Researcher: The target is RRP41 from Hepatospora eriocheir: MDQNVRLDGRQSNELRNTTIKKINEQVIFSQGLTSVRVFTEKSDKFEVKILDSDDIDRKVFEMKLKLERLFTPLINQTEVAVNLYVIQDNGSLFSSLVNAITICFCYSGIHLNDFVVGITLNQNLDLCLIEEKKEDYLNLVYSVKNDKILYLESVGKIYSEFLVERIETGIKATKVLHNDLVNKILIN

The starting nanobody, numbered sequentially rather than by an antibody scheme, is: QVQLVESGGGLVQAGDSLTLSCAASGRTISDYSMGWFRQHPGKEREFVASIAKGVDVTYYADSVKGRFTISRDDVKNMVYLQMNSLKPEDTAVYYCAANRGLGLFEREEEYDYWGQGTQVTVSS

The two are predicted to dock like this:
């Protein structure tokens, strides 16, 4: 019985393809079918703005707060707003937004302490939306250069006997994704 | 197309060490996740070790953890498998394989390019 075959045909530890497209002052980032547009603007304070969709305001607001909490201690510059427009949500939205913000800051010259990378996982890496709706999962954000976890969130309940293994696999996945994103930034 | 050629196999005694090499040509291995598989007599090919595309992130089968080390040299376009504390159970044909995908790949169907294999025989 092949329990490692996912609904989208991926193996358990397979990541989705990523793309980065820079258009003028904006970045379009995709991780699988999850796609976001990100850009910065001047502001009185550091904030994350997720541009309106009438249908997802509560989840969007919670996402904004999580992203602000994550990035506030990492950013040296407080007079910037990050604007996010979710073109399509096909899972791993939080981690995809973390990655999009990091990429945007690299292009904008806004200094972070490190290039931080997020991944959303359970027994499978880089969850699509159907997987997120069916099972509990972790959001993990990792600093590859500083070799430390910056954010770990359990959505639902994860038994302790699986937690260590999943964190270890997630860290390996963030290192793989980090290399992929850095290479794509350098080409653009 | 990337072409893969394994070398370094042979007959050794239990407890010995052996280094397998995989020479790649046609493409640079930095564009691929690389893996080693082995096939015991009369059995299906099984996963041994992998190293991720462009970075030194590795993954090992439980049966070889702590004894085998996969590495690569992107300048020489080579992949290596250092095998320490060899056991008779390690006797197999060892294959080098390549996959363009992003991830931590353990299954042979995920790999598109294969070498011809090199025989490793460990006697007691």

Modeller: All structures and binding changes here come from a model's predictions of each interface, not from measurements.

Researcher: What does G54D do in the nanobody's CDR2?

Modeller: It is predicted to bind more weakly than the start. Glycine only grazes target N179, whereas aspartate makes a backbone hydrogen bond to it and another hydrogen bond to target N183. Those gains don't explain the loss; perhaps the loop needs glycine's flexibility.

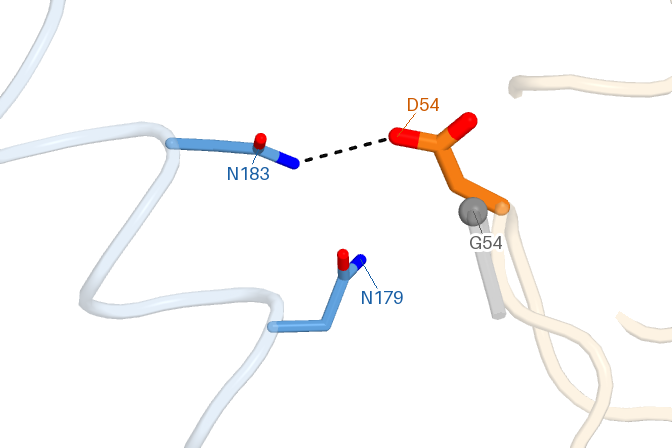
G54D beside target N179 and N183, with the old side chain in gray, the new one in orange and target residues in blue. Here and below, any dashes link polar atoms that lie close in one sampled model; the text follows the consensus of the predictions, so the two can differ.

Researcher: What about Y59N in CDR2 together with E106Y in CDR3?

Modeller: The pair is computed to be favorable, and both edits enter the best design so far. Each position had little contact before. Now N59 hydrogen-bonds to K172 on a target helix, and Y106 lays its ring against N13 in a target loop. This variant alone can't divide the credit.

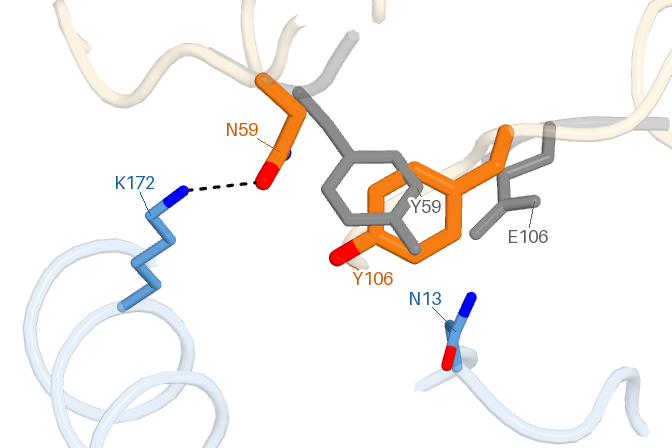
Y59N and E106Y with target K172 and N13.

Researcher: And R107S in CDR3?

Modeller: It scores level with the best design so far and isn't kept. Arginine hydrogen-bonds to target Q11, while serine makes no lasting contact, so that bond appears dispensable.

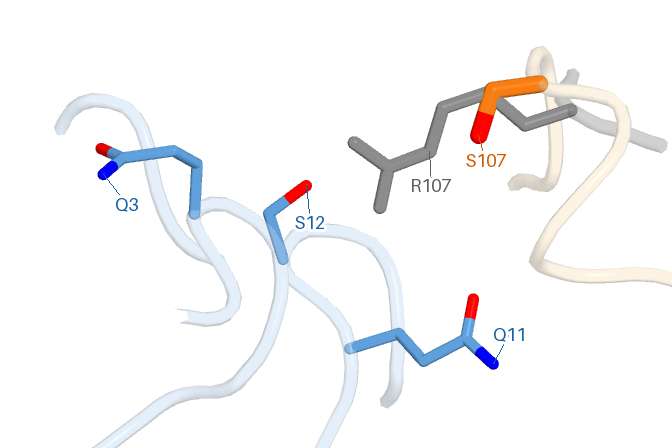
R107S near target Q3, Q11 and S12.

Researcher: How does L104V, also in CDR3, fare?

Modeller: Predicted affinity is essentially unchanged, and leucine stays. Valine retains the backbone hydrogen bonds to target N13 and the packing against L125, T169, K172 and A173. It gives up packing on N13, while binder N59 gains some on K172. A smaller aliphatic side chain seems adequate here.

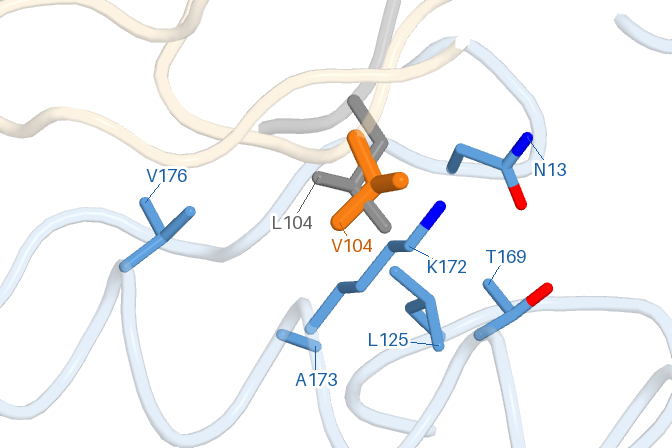
L104V among target N13, L125, T169, K172, A173 and V176.

Researcher: Suppose V57I in CDR2 is combined with L102I in CDR3.

Modeller: That is expected to reduce affinity. I57 meets the same target residues as valine: K172, K175 and V176. I102 keeps leucine's backbone pairing and packing with target L15 but loses V176 and D180. Lost reach is a plausible cause, though the edits aren't separated.

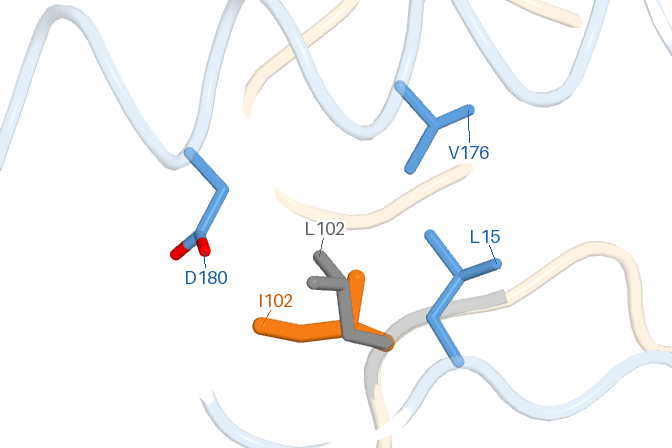
L102I with target L15, V176 and D180.

Researcher: And G54N with L102V?

Modeller: This variant scores below the best design so far. N54 makes the backbone hydrogen bond to target N179 that glycine makes in this design. V102, like isoleucine, holds target L15 but loses V176 and D180. Side chains that branch near the backbone may not span that gap, although replacing the glycine could also contribute.

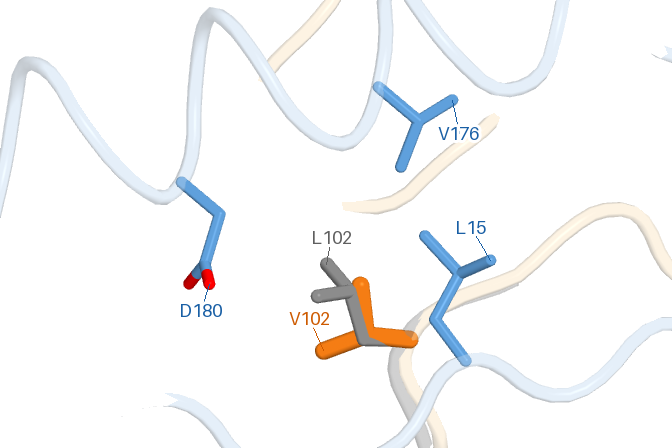
L102V with target L15, V176 and D180.

Researcher: What happens with V57W and T58W in CDR2?

Modeller: They are predicted to bind far more weakly, and the pose shifts. W57 leaves target K175 and reaches N13 and L125, while W58 loses threonine's backbone hydrogen bond to K172. Binder N59 and L104 also lose K172, and V55 trades target N179 for K175. New contacts from binder Y106 to target Q11 and from R107 to the target's G9 backbone don't compensate. Two large rings probably can't fit the original arrangement.

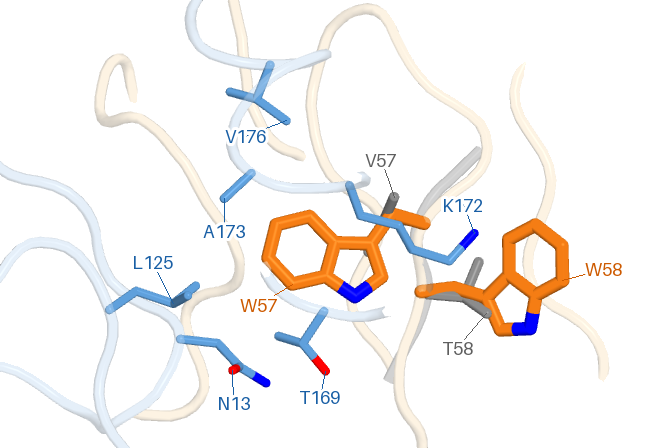
V57W and T58W near target N13, L125, K172 and V176, with the old binder laid onto the new pose.

Researcher: What if N59Y restores the original tyrosine?

Modeller: The computed effect is about neutral, so N59 remains. Tyrosine replaces the hydrogen bond to target K172 with packing against it. Since either residue serves with Y106 present, E106Y probably supplied most of the earlier gain.

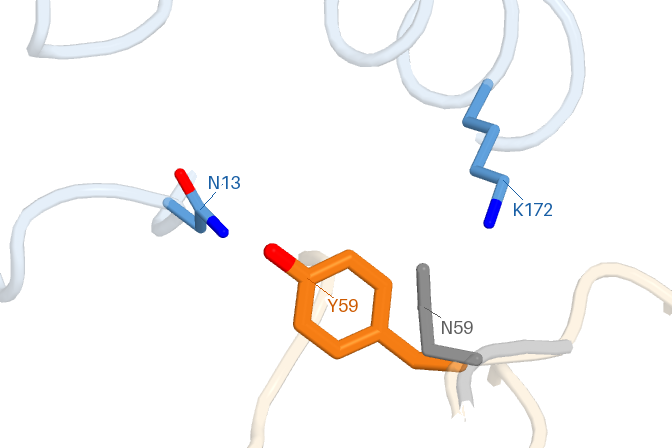
N59Y beside target K172 and N13.

Researcher: What does G103S do in CDR3?

Modeller: It is computed to be strongly unfavorable. Glycine lightly brushes target N13, E14, L15 and V176, and with serine the model can't place the binder reliably. Both neighbors, binder L102 and L104, pair with the target's backbone, so this position may lack room for a side chain or need a bend that favors glycine.

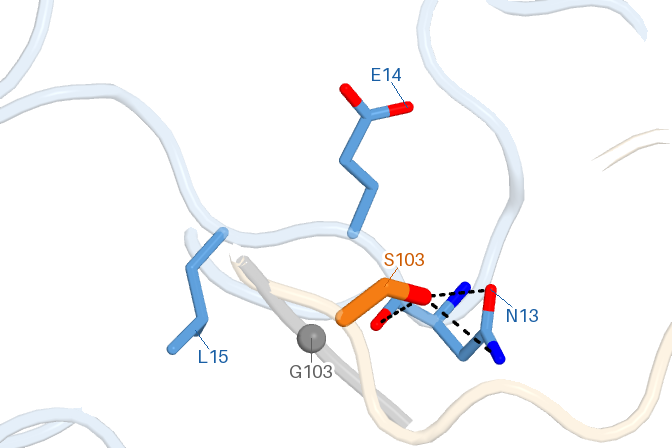
G103S beside target N13, E14 and L15.

Researcher: How about V57Q?

Modeller: A large drop in affinity is expected. Glutamine still rests on target K175 and V176 but loses K172. Valine's compact, nonpolar side chain likely suits V176 and the lysines' hydrocarbon stems better than a polar amide does.

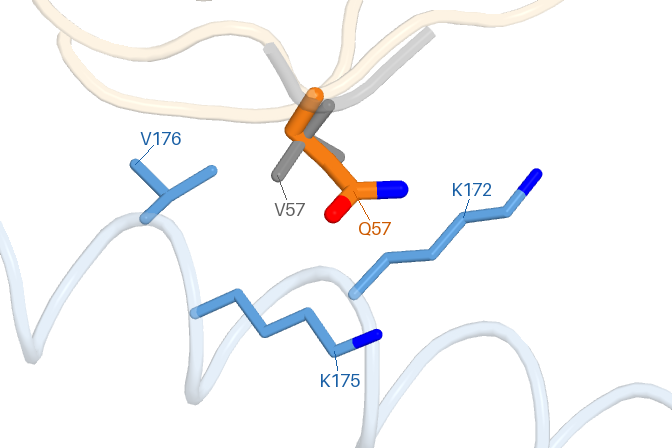
V57Q against target K172, K175 and V176.

Researcher: And V57A?

Modeller: It scores far below the best design so far. Alanine loses both target lysines and only skims V176. Being nonpolar apparently isn't enough without the bulk to cover this patch.

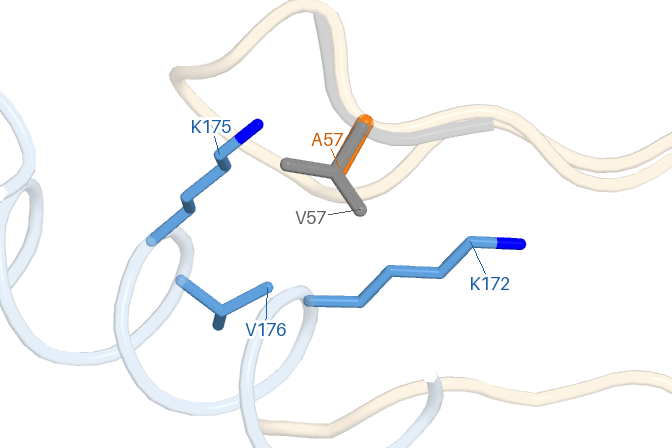
V57A against target K172, K175 and V176.

Researcher: What comes of R100E in CDR3?

Modeller: This variant is predicted to bind more tightly and becomes the best design so far. Neither arginine nor glutamate touches the target consistently, so contacts don't explain it. The charge reversal might affect the loop's shape or longer-range electrostatics.

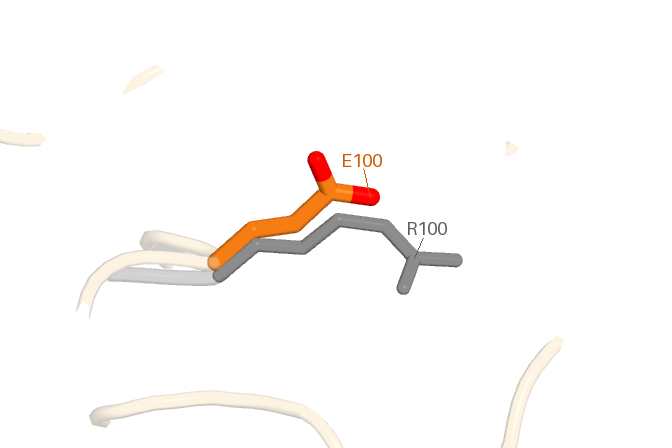
R100E, with no target residue close enough to be drawn.

Researcher: What about L104W?

Modeller: The edit is computed to be unfavorable. Tryptophan keeps leucine's packing partners and adds target V176, but the backbone hydrogen bonds to target N13 disappear. With valine they survived and predicted affinity held, which suggests they matter more than extra bulk.

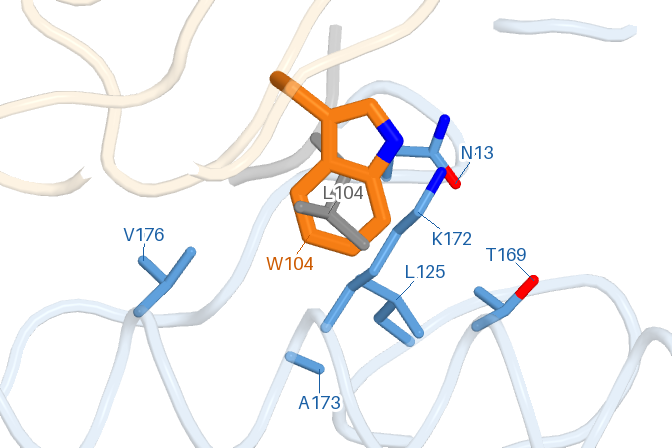
L104W among target N13, L125, T169, K172, A173 and V176.

Researcher: How does G103N fare?

Modeller: It is expected to reduce affinity sharply. Glycine's light contact with the target loop gives way to an uncertain pose. Asparagine can often adopt glycine-like backbone angles, so lack of space may be the problem.

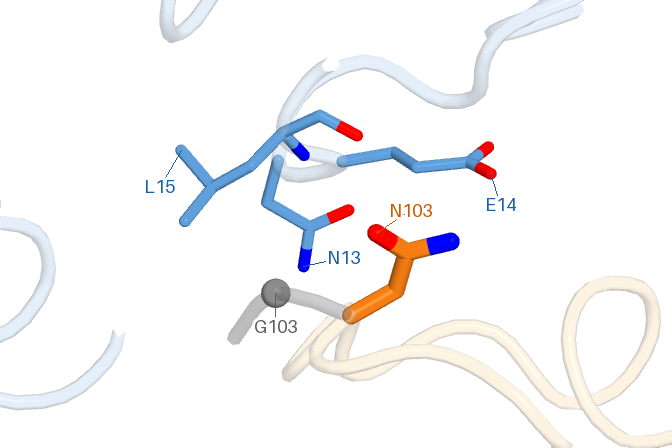
G103N near target N13, E14 and L15, with the variant laid onto the earlier design's pose.

Researcher: And G103R?

Modeller: Predicted binding is much weaker. Although target E14 lies beside the glycine and could attract arginine, no dependable pose emerges. Small, amide and charged replacements all fare alike, pointing to a need for glycine itself.

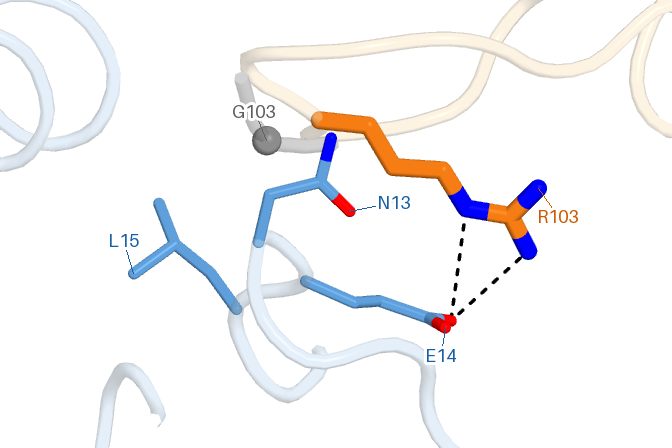
G103R beside target N13, E14 and L15.

Researcher: What does G101R do in the same loop?

Modeller: It is expected to enhance affinity and joins the best design so far. Glycine hardly reaches target E14, whereas arginine packs against it and forms a salt bridge. This position seems to have room for a long, positive side chain to meet the acid.

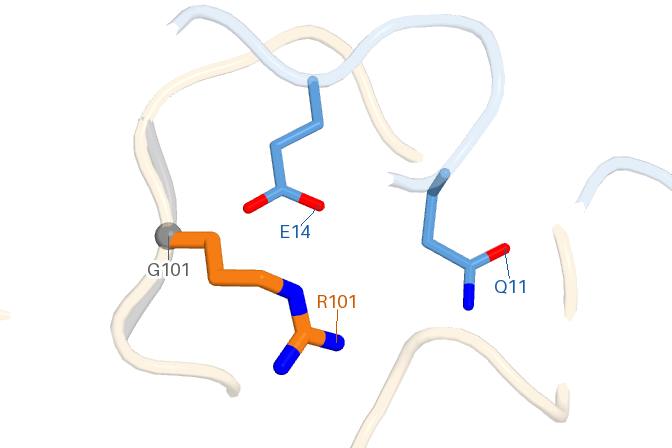
G101R with target E14 and Q11.

Researcher: And V57W together with L104W?

Modeller: The combination scores far below the best design so far. W57 keeps target K172 and K175 but loses V176, while W104 gains V176 and again forfeits the hydrogen bonds to N13. Binder T58 loses its backbone bond to target K172, though R107 gains a hydrogen bond to Q11. The drop is larger than L104W alone caused earlier, suggesting that W57 adds to the cost.

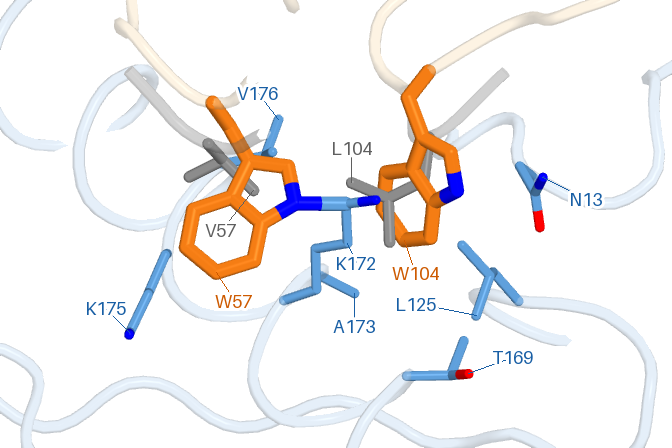
L104W and V57W among target N13, L125, K172, K175 and V176.

Researcher: Which design is best overall?

Modeller: The one carrying Y59N, R100E, G101R and E106Y. It is predicted to bind far more tightly than the start, with a confidently modelled interface: QVQLVESGGGLVQAGDSLTLSCAASGRTISDYSMGWFRQHPGKEREFVASIAKGVDVTNYADSVKGRFTISRDDVKNMVYLQMNSLKPEDTAVYYCAANERLGLFYREEEYDYWGQGTQVTVSS

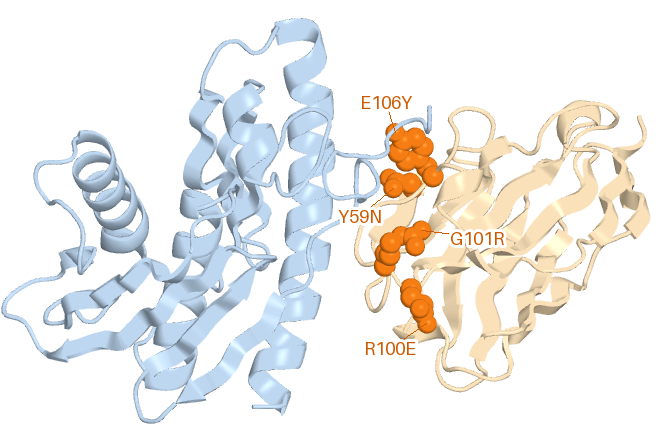
The final complex, with the target in pale blue, the binder in pale orange and side chains that differ from the start as orange spheres.

Researcher: What does this target want from a binder?

Modeller: The predictions favor a CDR3 that pairs its backbone with target N13 and L15 through binder positions 104 and 102, with glycine between them. Position 104 suits leucine or valine, packed against target L125, T169, K172 and A173. Leucine appears preferable at 102, where it reaches target D180, though it was only replaced alongside other edits. Arginine at 101 complements target E14, which binder F105 also covers. Glutamate at 100 is favored for unclear reasons, and tyrosine at 106 probably helps, although neither holds a firm contact in the final model.

On the target helix, the predictions favor a compact hydrophobic residue such as valine at binder position 57, against K172, K175 and V176. Binder G54 and T58 flank it with backbone hydrogen bonds to target N179 and K172, and V55 packs on V176 and N179. Positions 59 and 107 seem more tolerant. The changes to avoid are a side chain at 103, aspartate at 54, a tiny, polar or bulky residue at 57, and bulk at 104 that costs the backbone pairing.